A single tryptophan stood out in the binding site, on a helix it shared with several glutamates. The target was an HTH IS21-type domain-containing protein from Bacillales, possibly just one domain of it, and the binder was an antibody Fv.

Target sequence: MEKLQLFVKVHQLKDQGFKVAAIVRKLSISRNTVYKYLGMTFEEASEWVIASQSRTKKLDAYHNLILGWL

Starting design: VH: QVQLQQPGTDLVKPGASVKLSCKASGYNIINSKMHWVKQRPGQGLEWIGNIYVRYDVINQNEKFKNKATLTVDKSSSTAYMHLSSLTSEDSAVYYCAITLLLALYWGQGTTLTVSS VL: DIVMTQSQKFMSTSVGDRVSVTCKASQNIGTILAWYQQKPGQSPKALIYSASNRASGVPDRFTGSGSGTDFTLTISDVQSEDLTEYFCEQRYGGISTFGGGTKLEIK

Modelled complex:
Amino acid sequence: MEKLQLFVKVHQLKDQGFKVAAIVRKLSISRNTVYKYLGMTFEEASEWVIASQSRTKKLDAYHNLILGWL
Amino acid sequence: QVQLQQPGTDLVKPGASVKLSCKASGYNIINSKMHWVKQRPGQGLEWIGNIYVRYDVINQNEKFKNKATLTVDKSSSTAYMHLSSLTSEDSAVYYCAITLLLALYWGQGTTLTVSS
Amino acid sequence: DIVMTQSQKFMSTSVGDRVSVTCKASQNIGTILAWYQQKPGQSPKALIYSASNRASGVPDRFTGSGSGTDFTLTISDVQSEDLTEYFCEQRYGGISTFGGGTKLEIK
Repeated sequence: MEKLQLFVKVHQLKDQGFKVAAIVRKLSISRNTVYKYLGMTFEEASEWVIASQSRTKKLDAYHNLILGWL
Repeated sequence: QVQLQQPGTDLVKPGASVKLSCKASGYNIINSKMHWVKQRPGQGLEWIGNIYVRYDVINQNEKFKNKATLTVDKSSSTAYMHLSSLTSEDSAVYYCAITLLLALYWGQGTTLTVSS
Repeated sequence: DIVMTQSQKFMSTSVGDRVSVTCKASQNIGTILAWYQQKPGQSPKALIYSASNRASGVPDRFTGSGSGTDFTLTISDVQSEDLTEYFCEQRYGGISTFGGGTKLEIK
């Protein structure tokens, strides 16, 4: 869940016009992580987070929340 | 419902370059990824790469890194794939496909013939 | 690179049967796997995403199962139009690979 929140923040900063280097500094994450997140849709990131967890969760409720932000 | 329009055929000479197009209509593709896939006659599917439309971020099969260049024109909802230094090995059907949610929805393909 | 293996290139079946097409990943991909159908002369058509979810308009005789490395597409009550080719695809980590395909043909 923290990774998905960070993913959303990366997208929001990019949409606000921040360059990758500024996003790296602002969020204290690697350039590779920023490019990884900018190369994923929210649905892909959600699926990836579920695939990497020790227990399975459904993220269907977040789909509608993300549509509201778009 | 999304529609992906590709030219049906293209004929080019060895050593030339070609720019294949894929126009999306019926859906706002800004939050989608456009994929490109190669299929030689009687063979399977080979993923070339994709481009995330919103950010122009590319993921690409390393095999095609020096062969294919992916771009998108957001204003026309048209994705492009530039293929360079064409040989007979590049003769294939080239599909564009768009990620909607977590599935690929495919265009009809362009049959590229590189005359040897 | 994640290699996707469909060990059977051809499978024989009959209308009305139940058949299972398998796909193995060279590493754990969770459930990040899709299945496609391709009829001769046509582009691929989505059947299953996230290992087990049917794409829109896909008949319920198509079911997907599996996670990790072993995945199965099961077709119950096979119809004549199902006698065509099936591909699995993974997109774990943003790079896609396809299995080699499995052609279903009449017994």

All structures and binding outcomes here were computed, and none was measured. Numbering runs sequentially along each chain, without an antibody numbering scheme. Binder residues are marked heavy or light, and the starting design served as the first running best.

## Mutant 1: heavy 57, light 92

Heavy Val57His replaced a CDR-H2 valine lying against target Leu38 and Gly39, and light Tyr92Trp enlarged a CDR-L3 ring resting on target Trp48. The binder with both was a comparable predicted hit to the running best, which stayed in place. Heavy His57 added a hydrogen bond to the backbone of target Tyr35, and light Trp92 still met target Trp48. Heavy Tyr52 lost target Leu38, perhaps offsetting any gain.

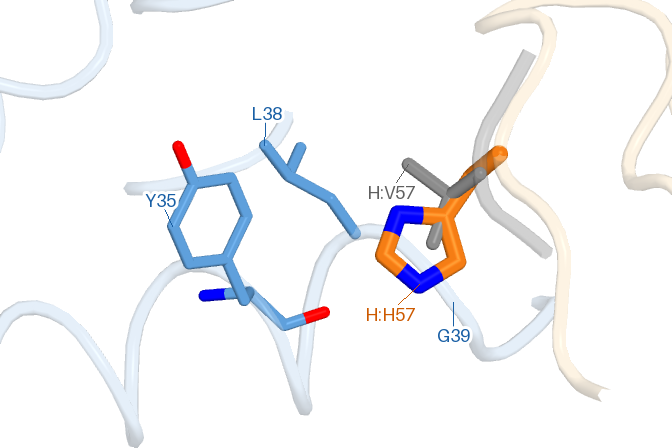
Heavy Val57His by target Tyr35, Leu38 and Gly39, with the old side chain gray, the new one orange and target residues blue. In every panel, a dashed line is a polar contact in that particular model; the discussion ignores those that don't recur across predictions.

## Mutant 2: heavy 55 and 99, light 50

The replacements were heavy Tyr55Phe, heavy Thr99Gln and light Ser50Gln. The tyrosine had hydrogen-bonded to target His11 and Asp15, the threonine had grazed target Glu44, and the serine had hydrogen-bonded to target Glu47. Together they lowered predicted affinity sharply. No reliable bound structure emerged, so the cause could not be traced.

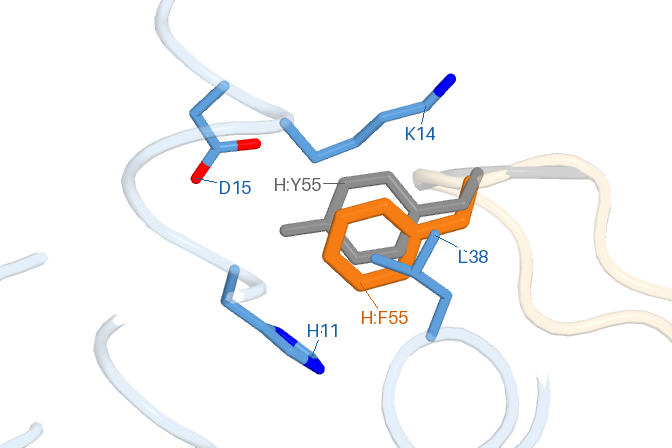
Heavy Tyr55Phe, laid onto the earlier pose, by target His11, Lys14, Asp15 and Leu38.

## Mutant 3: heavy 33 and 102

Heavy Lys33Arg came with heavy Leu102Ile. The CDR-H1 lysine had formed a salt bridge with target Glu44 and a hydrogen bond to the target Gly39 backbone, while the CDR-H3 leucine lay along target Glu43, Glu44 and Glu47. What the pair did to predicted binding was weaken it greatly. The complex could not be modelled with confidence. Charge and hydrophobicity were conserved, suggesting that shape mattered at one or both positions.

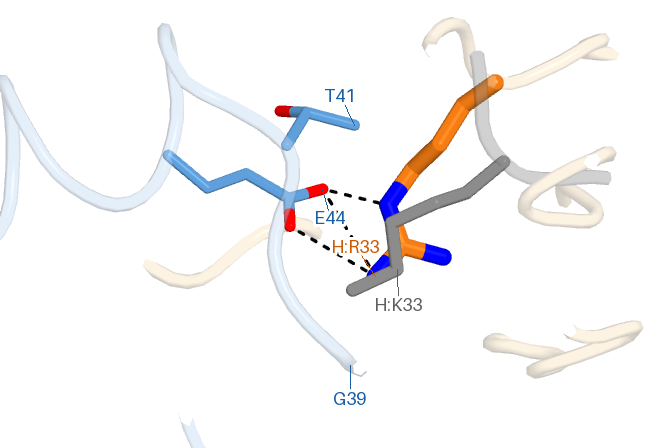
Heavy Lys33Arg by target Gly39, Thr41 and Glu44.

## Mutant 4: heavy 52, 101 and 102

This mutant combined heavy Tyr52Leu, Leu101Tyr and Leu102Gly. Heavy Tyr52 had covered target Leu38 through Thr41, heavy Leu101 had no lasting contact, and heavy Leu102 lined the target's glutamates. Swapped into the running best, they impaired predicted binding. Heavy Leu52 missed target Leu38, heavy Tyr101 found no partner, and heavy Gly102 only brushed target Glu43. Light Ser50 also lost its hydrogen bond. Reduced packing probably contributed.

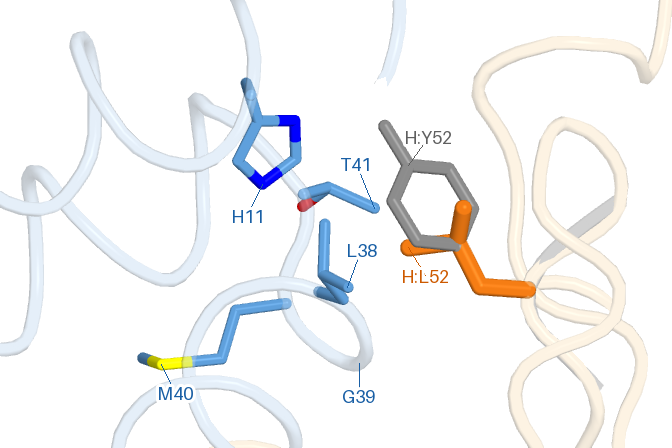
Heavy Tyr52Leu by target His11 and Leu38 through Thr41.

## Mutant 5: heavy 33

Heavy Lys33His alone replaced the lysine linking target Gly39 and Glu44. As a result, predicted affinity decreased steeply, and the binding mode became uncertain. Histidine is shorter and mostly neutral, so it probably could not stand in for a charged amine reaching both a backbone carbonyl and a carboxylate.

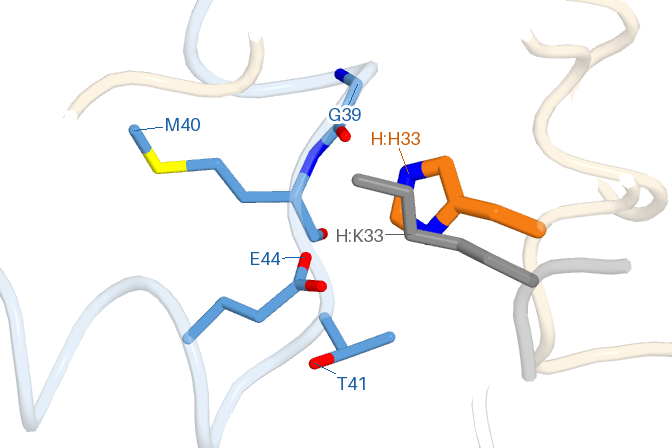
Heavy Lys33His by target Gly39, Met40, Thr41 and Glu44.

## Mutant 6: heavy 57 and 99

Heavy Val57His, beside target Leu38 and Gly39, was paired with heavy Thr99Gln, at the fringe of target Glu44. This binder was a stronger predicted hit and became the running best.

Heavy His57 again bonded to the target Tyr35 backbone, the longer heavy Gln99 reached target Glu44 with a hydrogen bond, and heavy Asn59 gained one to the target Gly39 backbone. Mutant 1 had carried the histidine without benefit, hinting that the glutamine mattered, though it was never tested alone.

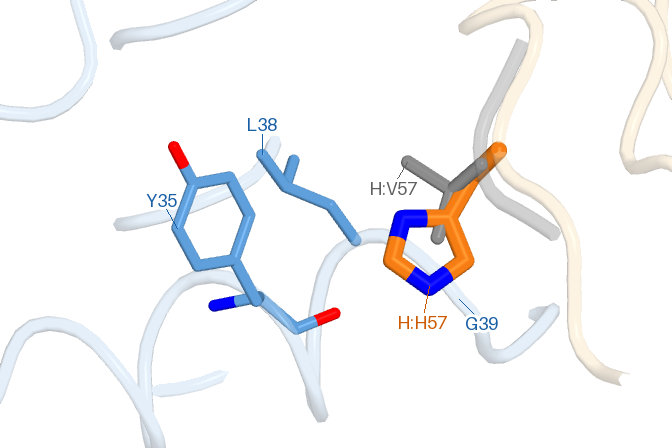
Heavy Val57His by target Tyr35, Leu38 and Gly39.

## Mutant 7: heavy 52, light 32 and 50

Heavy Tyr52Ser removed a ring touching target His11 and Gly39 through Thr41. Light Ile32Val and Ser50Glu changed residues that contacted target Glu47. Their effect was a large drop in predicted affinity, with no dependable placement on the target. Lost ring packing and a new carboxylate facing a glutamate were both plausible causes.

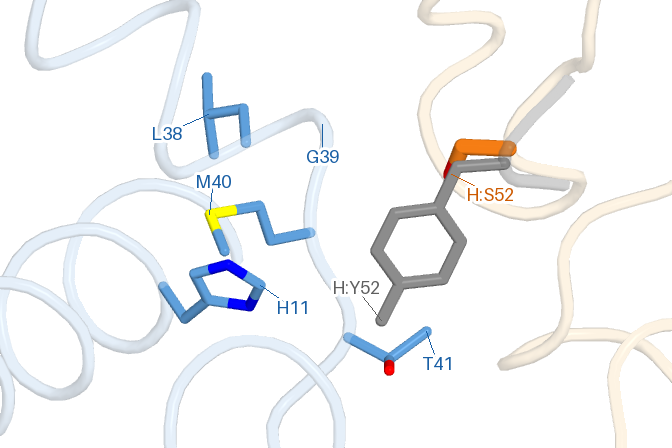
Heavy Tyr52Ser, laid onto the earlier pose, by target His11 and Leu38 through Thr41.

## Mutant 8: light 50 and 93

Light Ser50Gln lengthened a hydrogen-bond partner of target Glu47, and light Gly93Leu added a side chain where glycine had skimmed target Lys36 and Trp48. The pair weakened predicted binding. Light Gln50 kept the hydrogen bond and light Leu93 settled against target Trp48, so the contacts did not explain the decline.

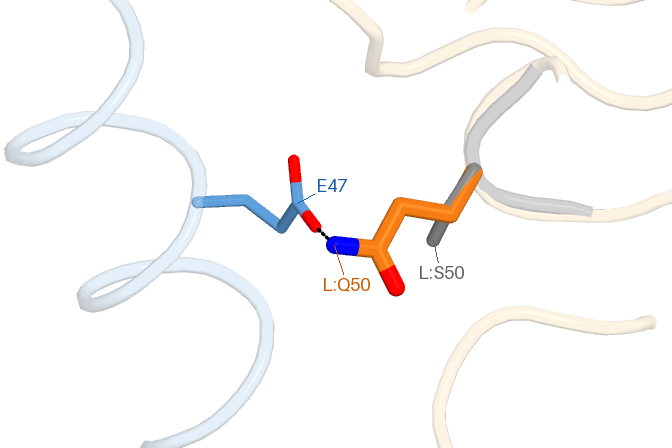
Light Ser50Gln by target Glu47.

## Mutant 9: heavy 52, light 93

Heavy Tyr52Lys and light Gly93Asp introduced charges, the former where a ring covered target Met40 and Thr41, the latter at the edge of target Lys36 and Trp48. In the running best, they severely impaired predicted binding and left no trustworthy complex. Either charge may have been costly to bury against these partly nonpolar surfaces.

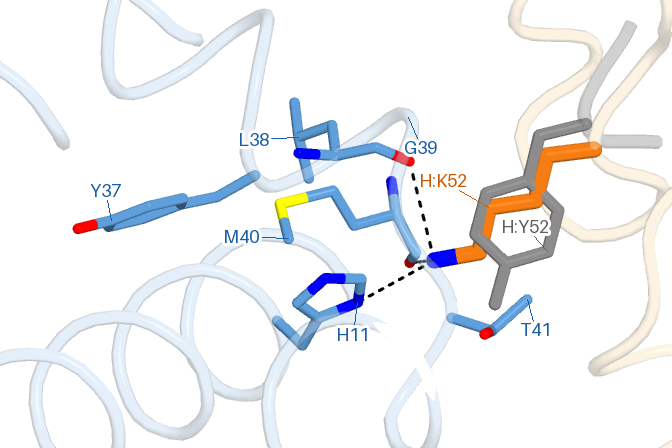
Heavy Tyr52Lys by target His11 and Tyr37 through Thr41.

## Mutant 10: heavy 55, light 32 and 92

Heavy Tyr55Phe removed the hydroxyl bonded to target His11 and Asp15. Light Ile32Leu reshaped a contact with target Glu47, and light Tyr92Trp enlarged the ring on target Trp48. As a result, predicted affinity increased, and this became the running best.

Heavy Phe55 lost the hydrogen bonds but stayed against target His11, Lys14, Asp15 and Leu38. Light Leu32 now reached target Trp48, and light Trp92 extended to target Ala51. Light Arg91 gained a salt bridge with target Glu44, while light Thr31 took over from light Ser50 in bonding to target Glu47. A closer light-chain fit seemed likely, though no replacement could be credited alone.

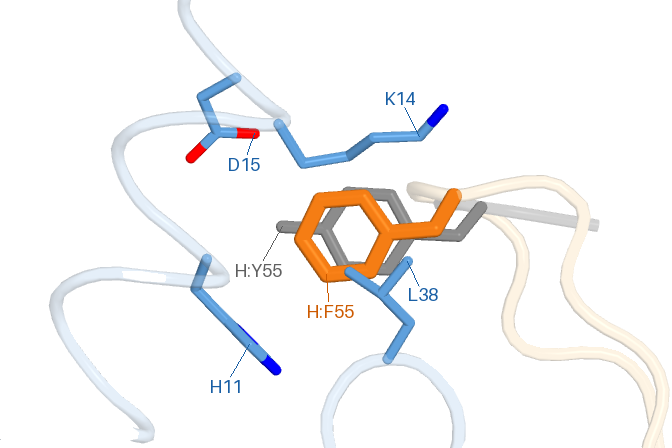
Heavy Tyr55Phe by target His11, Lys14, Asp15 and Leu38.

## Mutant 11: light 94

Light Gly94Pro replaced a CDR-L3 glycine in faint contact with target Gly39, Met40 and Glu44. This binder was a far weaker predicted hit than the running best, and its position on the target was unresolved. Proline adds bulk and restricts the backbone, and the loop may have tolerated neither.

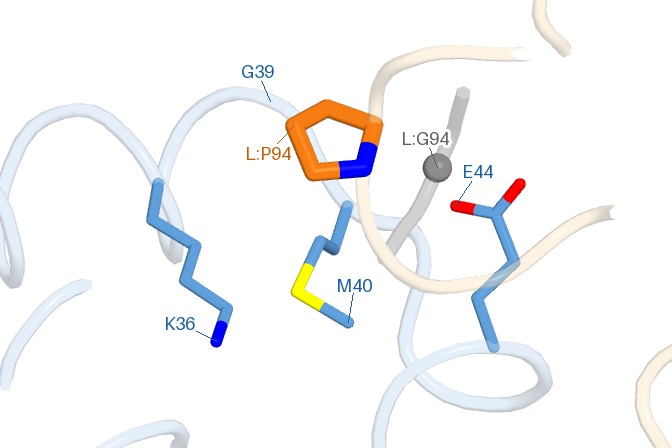
Light Gly94Pro by target Lys36, Gly39, Met40 and Glu44.

## Mutant 12: heavy 52 and 101, light 32

The replacements were heavy Tyr52Ser, heavy Leu101Ile and light Leu32Glu. The tyrosine had touched target His11, Met40 and Thr41, the heavy leucine target Glu43, and the light leucine target Glu47 and Trp48. Together they lowered predicted affinity drastically, giving no credible complex. Like mutant 7, this one both removed the ring and placed an acid near target Glu47, so those suspects remained entangled.

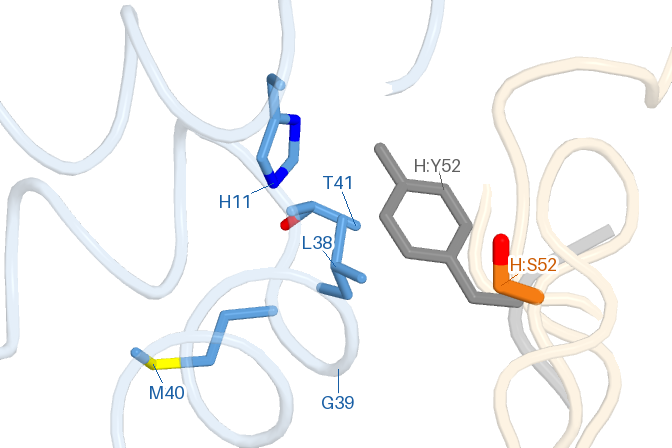
Heavy Tyr52Ser, laid onto the earlier pose, by target His11 and Leu38 through Thr41.

## Mutant 13: heavy 57

Heavy His57Phe replaced the ring hydrogen-bonded to the target Tyr35 backbone. What it did to predicted binding was weaken it. Phenylalanine kept the packing with target Tyr35, Leu38 and Gly39 but had no donor, suggesting that a ring here needed the hydrogen bond to earn its place.

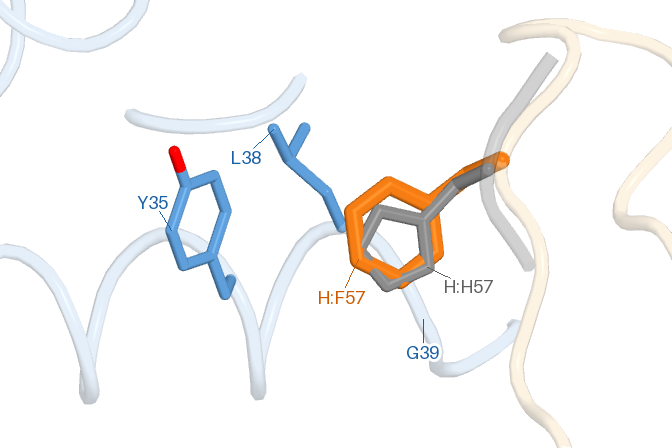
Heavy His57Phe by target Tyr35, Leu38 and Gly39.

## Mutant 14: light 92

Light Trp92Ser took the indole away from target Trp48 and Ala51. Swapped into the running best, it greatly impaired predicted binding. Serine made no persistent contact, light Leu32 slipped off target Trp48, and light Arg91 lost its salt bridge. The large ring apparently helped seat its neighbours as well as covering the target's tryptophan.

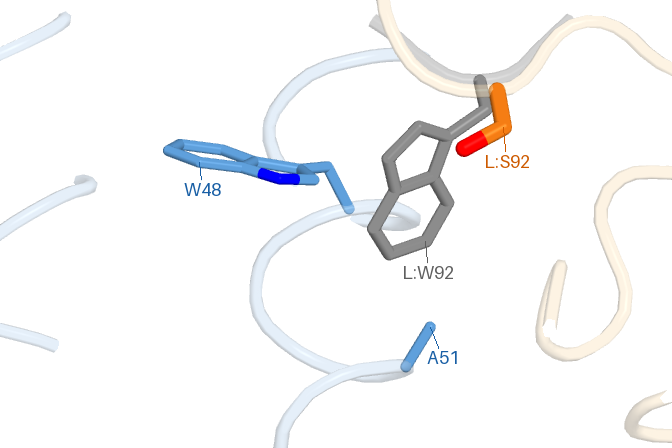
Light Trp92Ser by target Trp48 and Ala51.

## Mutant 15: light 93

Light Gly93Leu was made alone, where glycine only grazed target Met40 and Trp48. As a result, predicted affinity increased, and the mutant became the running best. Leucine nestled against target Lys36, Met40 and Trp48, probably filling a nonpolar gap. In mutant 8 it had reached only the tryptophan, so that decline may have reflected light Gln50 or the different surrounding residues.

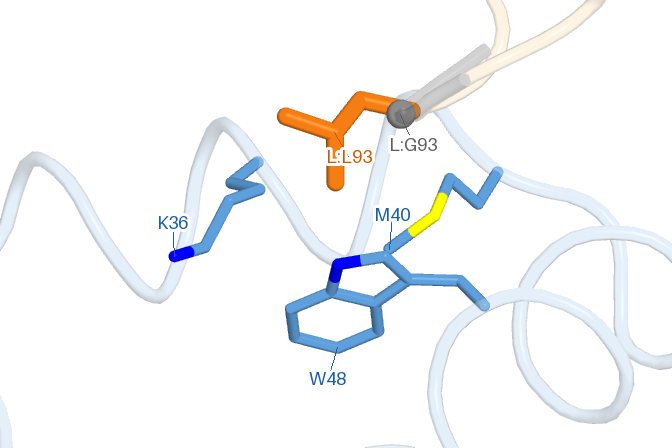
Light Gly93Leu by target Lys36, Met40 and Trp48.

## Mutant 16: heavy 102, light 91 and 93

Heavy Leu102Tyr altered the leucine along the target's glutamates, light Arg91Lys the salt bridge to target Glu44, and light Leu93Ile the contact with target Lys36, Met40 and Trp48. This binder was a weaker predicted hit than the running best. Light Ile93 kept those partners, but heavy Tyr102 retained only target Glu43 and the shorter light Lys91 lost the salt bridge, making these two the likelier causes.

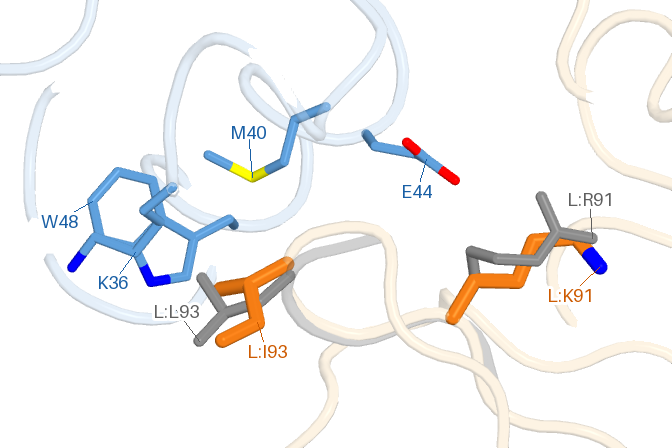
Light Leu93Ile and Arg91Lys by target Lys36, Met40, Glu44 and Trp48.

## Mutant 17: heavy 55, light 94

Heavy Phe55Leu replaced the ring spanning target His11, Lys14, Asp15 and Leu38, and light Gly94Ser the glycine close to target Gly39 and Glu44. They lowered predicted affinity sharply. Heavy Leu55 held only target Leu38. Light Ser94 hydrogen-bonded to target Glu44 and the target Gly39 backbone, but light Arg91 lost its salt bridge. The new bonds apparently could not repay those losses.

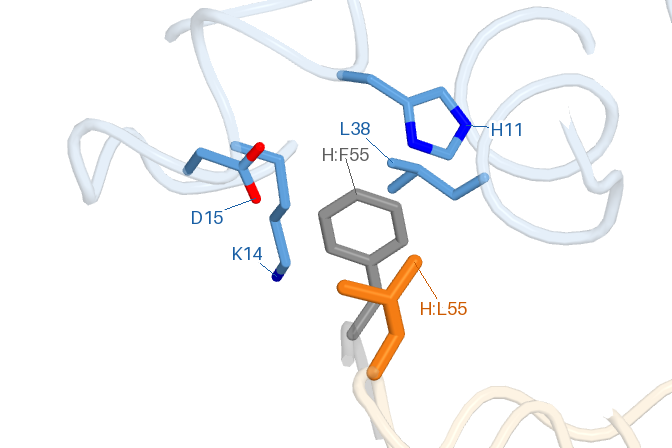
Heavy Phe55Leu by target His11, Lys14, Asp15 and Leu38.

## Mutant 18: heavy 54

Heavy Arg54His replaced the CDR-H2 arginine that formed a salt bridge with target Asp15. The change weakened predicted binding. Histidine still hydrogen-bonded to that aspartate, but heavy Phe55 lost contact with it, and a mostly neutral ring was probably a poorer partner than a full positive charge.

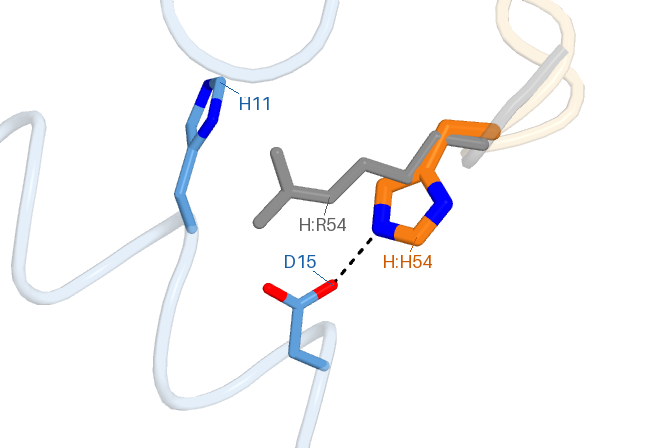
Heavy Arg54His by target His11 and Asp15.

## The overall best

Mutant 15 was the best design, with a confidently modelled interface and far stronger predicted binding than the start. It carried heavy Tyr55Phe, Val57His and Thr99Gln, and light Ile32Leu, Tyr92Trp and Gly93Leu.

Final design: VH: QVQLQQPGTDLVKPGASVKLSCKASGYNIINSKMHWVKQRPGQGLEWIGNIYVRFDHINQNEKFKNKATLTVDKSSSTAYMHLSSLTSEDSAVYYCAIQLLLALYWGQGTTLTVSS VL: DIVMTQSQKFMSTSVGDRVSVTCKASQNIGTLLAWYQQKPGQSPKALIYSASNRASGVPDRFTGSGSGTDFTLTISDVQSEDLTEYFCEQRWLGISTFGGGTKLEIK

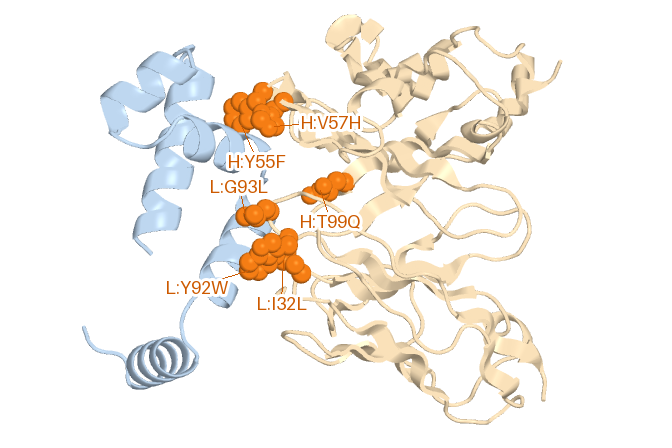
The whole final complex, with the target pale blue, the binder pale orange and side chains that differ from the start as orange spheres.

## What this target wants

The predictions favored large nonpolar side chains around target Trp48, with tryptophan at light 92 and leucines at light 93 and 32. Across the site, they favored aromatic rings at heavy 55, against target His11 and Leu38, and at heavy 52, over target Met40 and Thr41.

The target's acids were best met by long cations and hydrogen-bond donors: heavy Lys33, heavy Gln99 and light Arg91 at target Glu44, and heavy Arg54 at target Asp15. Heavy His57 supplied a donor for the target Tyr35 backbone, and heavy Leu102 fitted along the glutamates.

Single replacements argued against histidine at heavy 33 or 54, phenylalanine at heavy 57, serine at light 92 and proline at light 94. Less directly, the predictions discouraged acids near target Glu47, losing the ring at heavy 52 or 55, and replacing heavy Leu102 or light Arg91.